# Mutating a minibinder against NusA

An isoleucine standing just ahead of a glycine-rich loop marks this site on the probable transcription termination protein NusA from Candidatus Naiadarchaeales. Facing it is a helical minibinder of 63 residues.

Target sequence: MAERKFDTESLRYIAALENTTGAEVKDCIVNDNTIFYVVREGHLGTAIGKGGLNVKRLSTKLGKKLHLVELHNDPVQFTKNLLAGVTVENITLKEDVKEDGRKRWIIIEADNKNRGTILGKGGKNIEMIKALLKRHHEIEDVIVR

Starting binder: MSELDELLDRAEYAYESGNEGAFLQVLASLAMEEAFEEVYEEFEAAAGDSEAFDAVLEKYRNQ

Folding the sequences together gives this model.
């Protein structure tokens, strides 16, 4: 029996964004008082709405902050999308081929200030980045140095 | 570093690198916070004018 990737709460948040904006939601993770939405490539503007109106209205209605990101089929580009404009010096995809499969990981290089931002309070931002990279690109680890 | 300072840094980097997606993400974050409504409106009014954009950054970076 295949397990669902979305719990009931996530399904409700997915429907809320799709019904409000028309954007296609590819993933939804809730962490503390924040909803992270992954939308189809090209749908970010639609999801946010002119003047940010869609996100503002939806955030008020749901009582949560919203973070939106576009899915991308290239893991390095998806990492850039997840970083949402945080300055980095380099993003590298690494791969190690083993007998029973391969391990893939991402290395993000940034100065001390931007590393703090990438990690987020209590490491919560990097945990979300790792979770989404694992779910969408089978990335086993993300190293920030 | 404050939440606003981080958003201003991200806005600047997104603007200078032509990363429209990242800039939209910053605008969305500003739009959801009542405390940042003025910042949002000034960035929106500065659209297409790099001198106006720089002025908004300078205004809010040391409030």
């Amino acid at each position: 029996m295949a397990e669902r990737k979305f719990d009931t709460e996530s399904l409700r948040y997915i429907a809320a964004l799709e019904n409000t904006t028309g954007a296609e939601v590819k993933d939804c993770i809730v962490n503390d008082n924040t909803i992270f939405y992954v939308v189809r490539e090209g749908h970010l503007g639609t999801a946010i709405g002119k003047g940010g109106l869609n996100v503002k209205r939806l955030s008020t209605k749901l009582g949560k902050k919203l973070h939106l990101v576009e899915l991308h089929n290239d893991p390095v580009q998806f990492t850039k999308n997840l970083l949402a404009g945080v300055t980095v010096e380099n993003i590298t995809l690494k791969e190690d081929v083993k007998e029973d499969g391969r391990k893939r990981w991402i290395i993000i290089e940034a100065d001390n200030k931007n590393r703090g931002t990438i990690l987020g309070k209590g490491g919560k931002n990097i945990e979300m980045i790792k979770a989404l990279l694992k779910r969408h690109h089978e990335i086993e680890d993300v190293i920030v140095r | 570093m404050s939440e606003l300072d981080e958003l201003l840094d991200r806005a600047e980097y997104a603007y200078e690198s032509g990363n429209e997606g990242a800039f939209l993400q910053v605008l969305a974050s500003l739009a959801m916070e009542e405390a940042f409504e003025e910042v949002y409106e000034e960035f929106e009014a500065a659209a297409g004018d790099s001198e106006a954009f720089d002025a908004v950054l300078e205004k809010y970076r040391n409030q």

Binder helix 1 lies along the target's Ala84–Thr87 loop, helix 2 crosses Ile48 and the strand from Lys65 to Leu68, and helix 3 meets the glycine-rich loop at Gly51 and Gly52. Each step mutates the parent sequence, meaning the best design so far, and is compared with it. All structures are models, and all effects on binding are computed estimates that no experiment has tested.

## Step 1: R10V/Y13M

In binder helix 1, Arg10 hydrogen-bonds to the backbone of target Ala84 and rests on Gly85 and Val86, while Tyr13 covers target Gly85 through Thr87. Predicted binding is far weaker with valine and methionine here, and the model finds no reliable placement for the binder. Losing a hydrogen bond and an aromatic ring together probably loosens the hold on this loop.

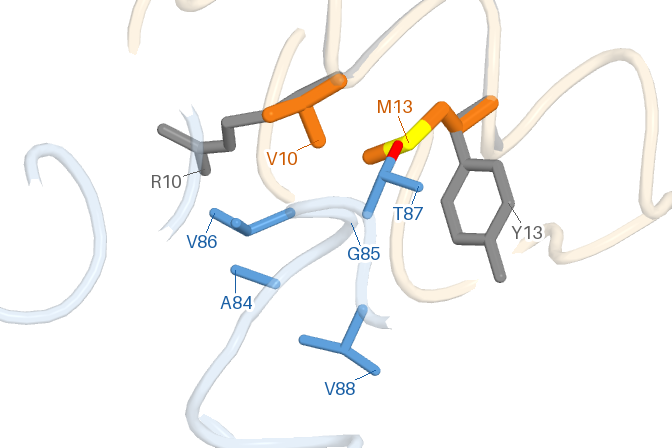
R10V/Y13M laid onto the parent's pose beside target Ala84–Val88, with old side chains gray, new ones orange and target residues blue. Throughout, dashed lines are the polar contacts of just the one model drawn; the description keeps to bonds found in a majority of the models.

## Step 2: E6Q/Q25R

Binder Glu6 grazes target Thr117. Gln25, in helix 2, hydrogen-bonds to the backbone of target Leu68 and Asn81 and contacts Leu44 and Ala84. The variant ranks far worse, with no dependable bound structure. Arginine may be too long for the space glutamine occupies, though Gln6 could contribute too.

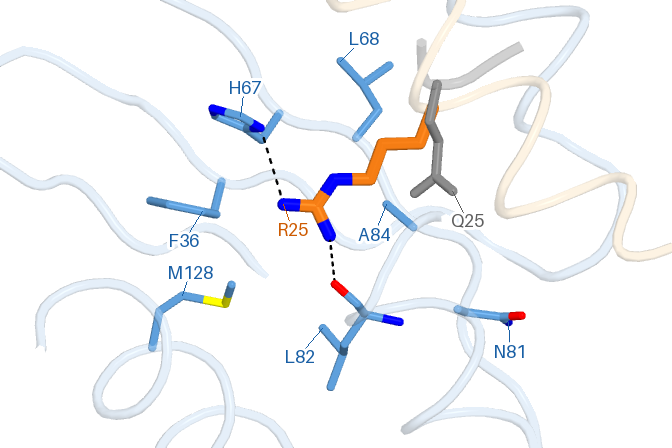
Q25R near target His67, Leu68, Asn81 and Ala84.

## Step 3: M32Q/Y40M

Met32, in binder helix 2, lies against target Val55, Ser59, Lys65 and Leu66. Tyr40, in helix 3, hydrogen-bonds to the backbone of target Gly51 and Gly52. Predicted binding is stronger, and this variant becomes the parent sequence.

Gln32 keeps most of the packing and adds hydrogen bonds to target Ser59 and the Leu66 backbone, while Met40 rests on Gly51 without the tyrosine's bonds. Binder Arg10 also gains contact with target Ala84, and binder Ala31 with Gly52. An amide plausibly suits the partly polar patch around position 32, but neither mutation is tested alone.

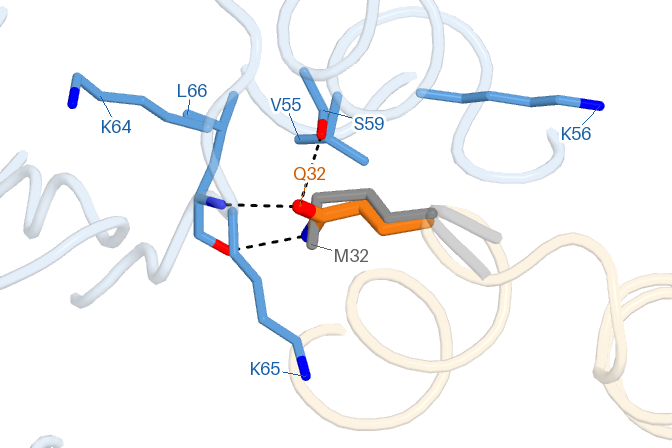
M32Q among target Val55, Ser59, Lys65 and Leu66.

## Step 4: E3N/R10D

Binder Glu3 forms a salt bridge with target Lys65, and Arg10 reaches along target Ala84–Val86. The pair of mutations ranks far worse. Asn3 has no lasting partner, and Asp10 only brushes Gly85. Aspartate is short and cannot donate a hydrogen bond to a backbone carbonyl, which likely compounds the loss of the salt bridge.

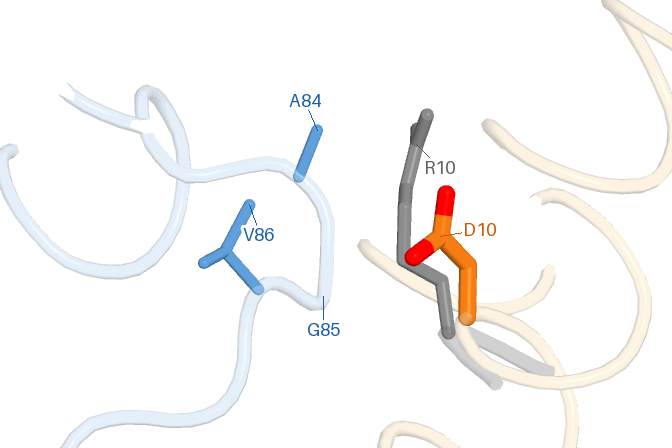
R10D beside target Ala84, Gly85 and Val86.

## Step 5: E6Q/R10K

Binder Glu6 leans on target Thr117, and Arg10 has its hydrogen bond to the target Ala84 backbone. With glutamine and lysine, predicted binding is weaker. Gln6 hardly reaches Thr117, Lys10 contacts only Gly85, and binder Ala22 leaves target Ala84. Since lysine keeps the charge, arginine's flat, hydrogen-bonding guanidinium group may be what matters.

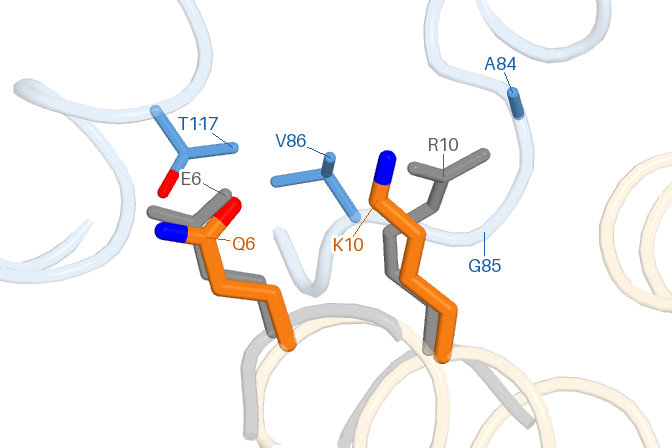
E6Q/R10K with target Ala84–Val86 and Thr117.

## Step 6: R10Y/Q25I

Both binder residues bond to target backbone, Arg10 at Ala84 and Gln25 at Leu68 and Asn81. This variant ranks far worse, and its docking is uncertain. Isoleucine has no polar group and tyrosine has a different shape from arginine, so two anchors may fail at once.

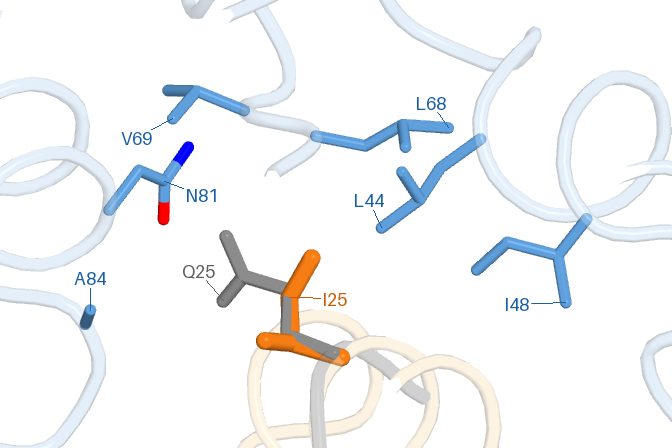
Q25I near target Leu44, Leu68, Asn81 and Ala84.

## Step 7: E6S/Y13R

Binder Glu6 touches target Thr117, while the Tyr13 ring spreads over target Gly85, Val86 and Thr87. Predicted binding becomes far weaker. Ser6 makes no regular contact, and Arg13 touches only Thr87, to which it hydrogen-bonds. Binder Arg10 and Ala22 also lose their packing on target Ala84. The new bond seems a poor substitute for a broad ring lying on the loop.

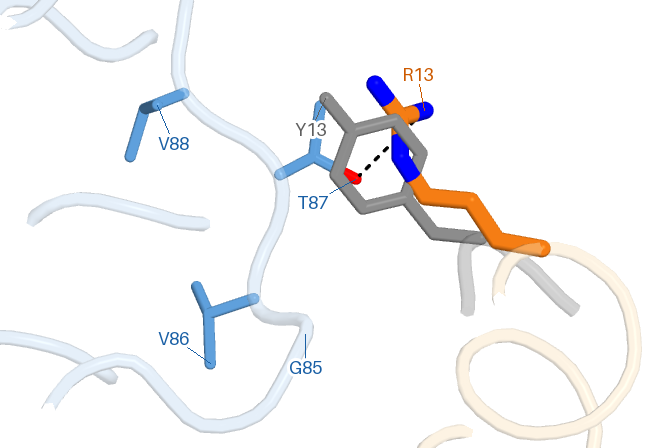
Y13R beside target Gly85, Val86, Thr87 and Val88.

## Step 8: E6Y/Q32E

Binder Glu6 sits against target Thr117, and Gln32 bonds to target Ser59 and the Leu66 backbone. The result ranks far worse. Tyr6 only skims Thr117, yet Glu32 keeps both hydrogen bonds and shifts its packing from Leu66 to Lys65. The contacts hardly explain so large a drop, although partly burying a charge beside target Val55 could be costly.

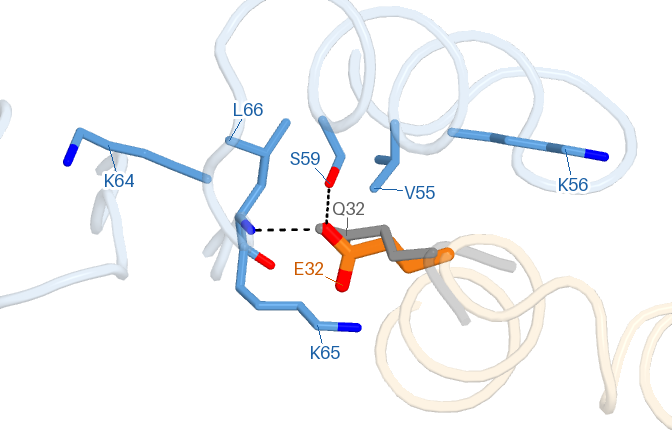
Q32E among target Val55, Ser59, Lys65 and Leu66.

## Step 9: M1S/Q25L

Binder Met1 rests on target Lys113, and Gln25 bridges the backbone of target Leu68 and Asn81. Predicted binding weakens. Ser1 loses its contact, and the salt bridge from binder Glu3 to target Lys65 disappears. Leu25 fits against target Leu44, Leu68 and Ala84, but that packing may not repay the lost hydrogen bonds.

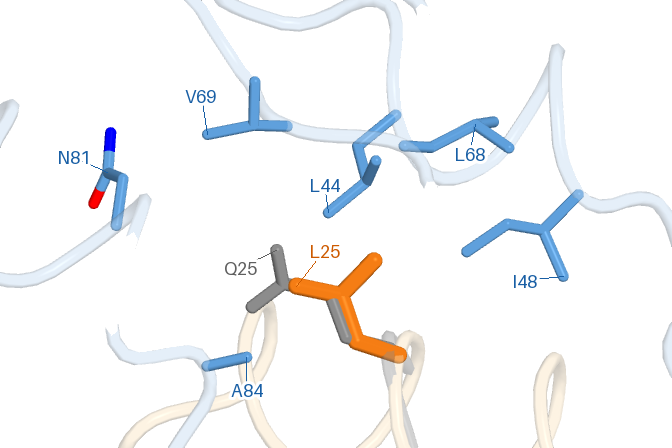
Q25L near target Leu44, Leu68, Asn81 and Ala84.

## Step 10: L24Y/A28V

In binder helix 2, Leu24 lightly touches target Leu44, Gly45 and Ile48, and Ala28 sits on Ile48. Enlarging both gives a design that ranks far worse. Tyr24 now presses on Leu44 and Ile48, and Val28 reaches target Val55 as well as Ile48. The added contacts do not account for the result, but extra bulk may prevent the helix from seating closely.

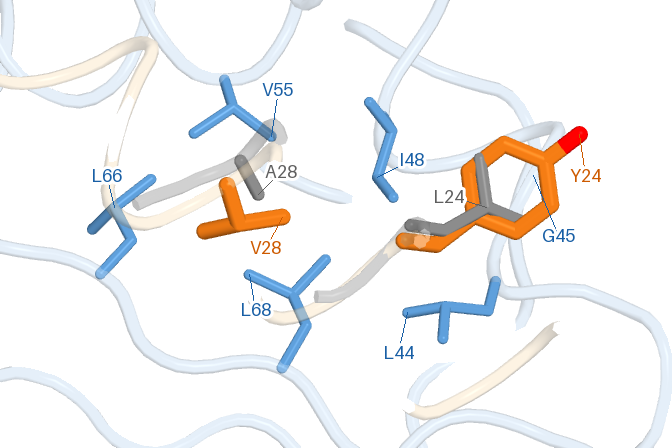
L24Y/A28V with target Leu44, Gly45, Ile48 and Val55.

## Step 11: Q25V/E37Q

Binder Gln25 has its backbone bonds to target Leu68 and Asn81, and Glu37, in helix 3, pairs with target Lys56. The variant ranks worse. Val25 makes only nonpolar contacts, with target Leu44 and Ala84, while Gln37 trades the salt bridge for a hydrogen bond to Lys56. Unsatisfied target backbone near position 25 is a plausible cause.

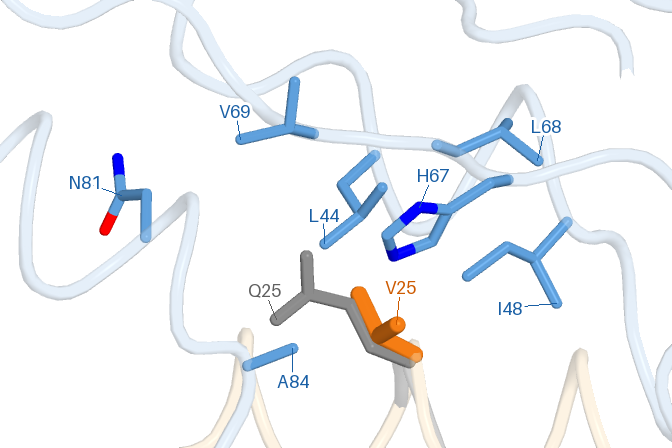
Q25V near target Leu44, Leu68, Asn81 and Ala84.

## Step 12: Q25A/V26I

Binder Gln25 bonds to target Leu68 and Asn81, while its neighbor Val26 grazes target Ala84. Predicted binding is weaker with Ala25 and Ile26, neither of which more than brushes the target. Binder Tyr13 gains a hydrogen bond to the target Val88 backbone, but binder Met1 and Asp9 both let go of target Lys113. Small size alone apparently does not satisfy position 25.

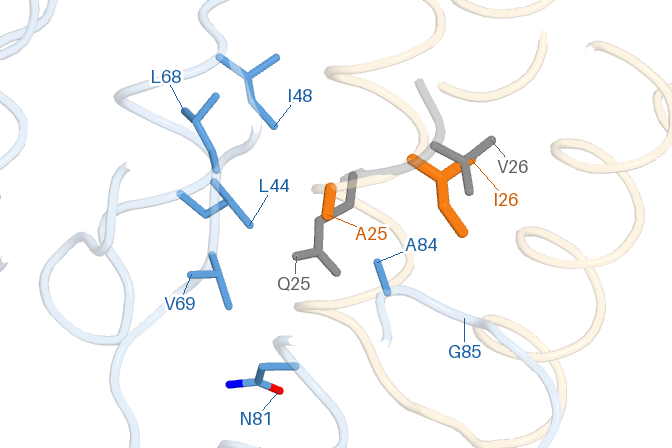
Q25A/V26I with target Leu68, Asn81, Ala84 and Gly85.

## Step 13: L24V/E33D

Binder Leu24 skirts target Leu44, Gly45 and Ile48, and Glu33, just past helix 2, forms a salt bridge with target Lys65. Shortening both leaves predicted binding far weaker. Val24 settles on Ile48, but Asp33 holds no target residue. Aspartate probably falls short of the lysine despite having the same charge, though valine's low helix propensity may also count.

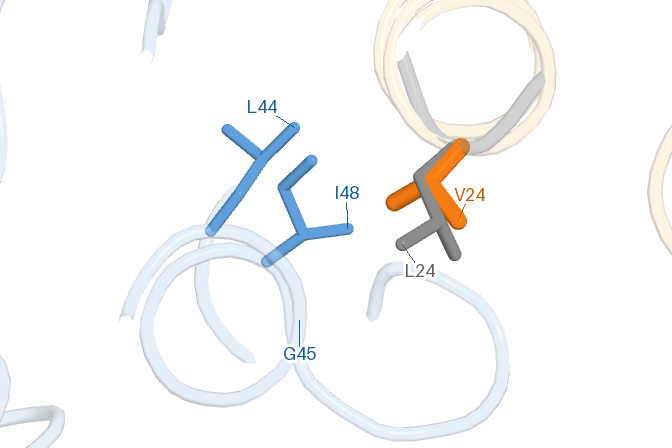
L24V beside target Leu44, Gly45 and Ile48.

## Step 14: Q25S/S29E

Binder Gln25 bonds to the target backbone at Leu68 and Asn81 and touches Ala84. Ser29, one turn along, has no consistent contact. The variant ranks better and is carried forward as the parent sequence.

Ser25 keeps only the Leu68 hydrogen bond, and Glu29 lies against target His67. Binder Leu24 now packs against target Leu44 and Ile48, and binder Tyr13 bonds to the target Val88 backbone. Serine may let the helix sit closer while supplying the polar group that Ala, Val, Leu and Ile lack. Its share cannot be separated from that of Glu29.

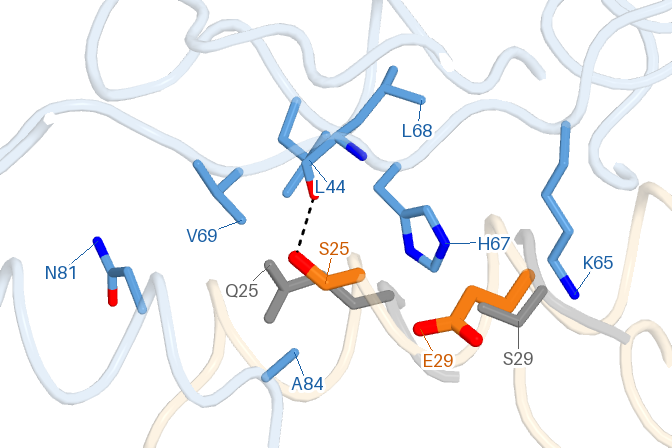
Q25S/S29E with target Leu44, His67, Leu68 and Asn81.

## Step 15: E6Y/A28R

Binder Glu6 is in slight contact with target Thr117, and Ala28 nestles against target Ile48 and Val55. Predicted binding is far weaker, and no trustworthy complex emerges. A long, charged arginine likely cannot fit this close hydrophobic contact, although Tyr6 may share the blame.

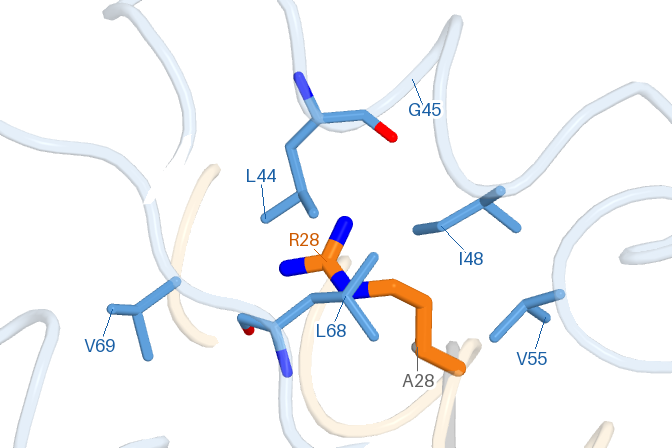
A28R laid onto the parent's pose near target Leu44, Ile48 and Val55.

## Step 16: E37Q/E44Q/A47I/G48N

In binder helix 3, Glu37 pairs with target Lys56 and Glu44 hydrogen-bonds to the target Gly51 backbone. Binder Ala47 and Gly48, in the following loop, have no steady partners. Predicted binding is stronger, and all four mutations enter the parent sequence.

Gln37 now bonds to the backbone of target Gly51, and Gln44 to that of Gly49 and Gly51. Binder Ile47 and Asn48 still make no lasting contact. Amides can both donate and accept hydrogen bonds, which may suit the open backbone of a glycine-rich loop, but the gain belongs to the set.

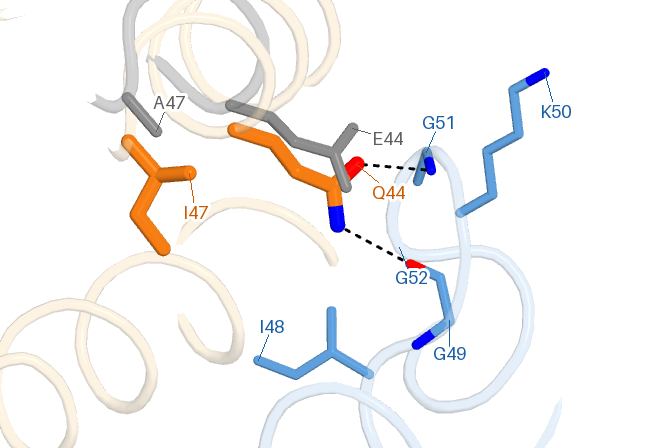
E44Q/A47I with target Ile48, Gly49, Lys50, Gly51 and Gly52.

## Step 17: L27H/A28V/Q32L/E41A

Binder Leu27 grazes target Ile48, and Ala28 rests on it. Binder Gln32 bonds to target Ser59 and Leu66, while Glu41 just reaches target Gly51. The combination ranks far worse and has no convincing bound pose. Crowding at position 28 and the loss of hydrogen bonding at 32 are plausible causes, neither of them isolated.

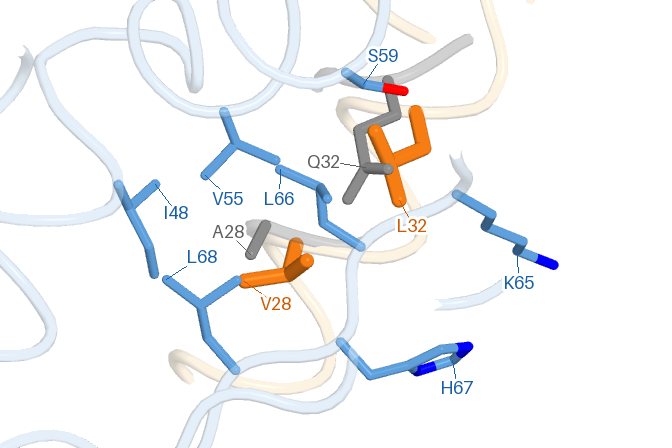
A28V/Q32L with target Ile48, Val55, Ser59 and Leu66.

## The resulting design

The best design is that of step 16, carrying Q25S/S29E/M32Q/E37Q/Y40M/E44Q/A47I/G48N. It ranks far better than the starting binder, and its interface is modeled with confidence.

Final binder: MSELDELLDRAEYAYESGNEGAFLSVLAELAQEEAFQEVMEEFQAAINDSEAFDAVLEKYRNQ

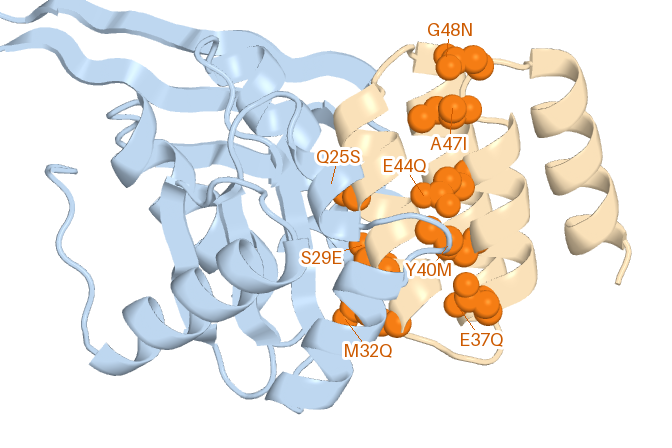
The final complex, with the target pale blue, the binder pale orange and side chains that differ from the start as orange spheres.

## What the target wants

The predictions favor polar side chains that reach the target's backbone, arranged around a snug hydrophobic contact at Ile48. Because mutations always come in groups, preferences at single positions are inferences.

On binder helix 1, they favor Arg10 and aromatic Tyr13 along target Ala84–Val88, with Asp9 paired to target Lys113. On helix 2, they favor Leu24 and a small Ala28 against target Ile48, Ser25 bonding to target Leu68, Glu29 beside target His67, and neutral Gln32 bonding to target Ser59 and Leu66. Binder Glu33 supplies the reach to target Lys65. On helix 3, Gln37, Met40 and Gln44 suit the target's glycine-rich loop.

The predictions disfavor replacing binder Arg10 or Tyr13, adding bulk at 28, placing a nonpolar residue or arginine at 25, putting a charge or leucine at 32, and shortening Glu33. Every variant that changes binder Glu6 also ranks worse, so it is safer kept. Extra packing alone is a poor guide to stronger predicted binding at this site.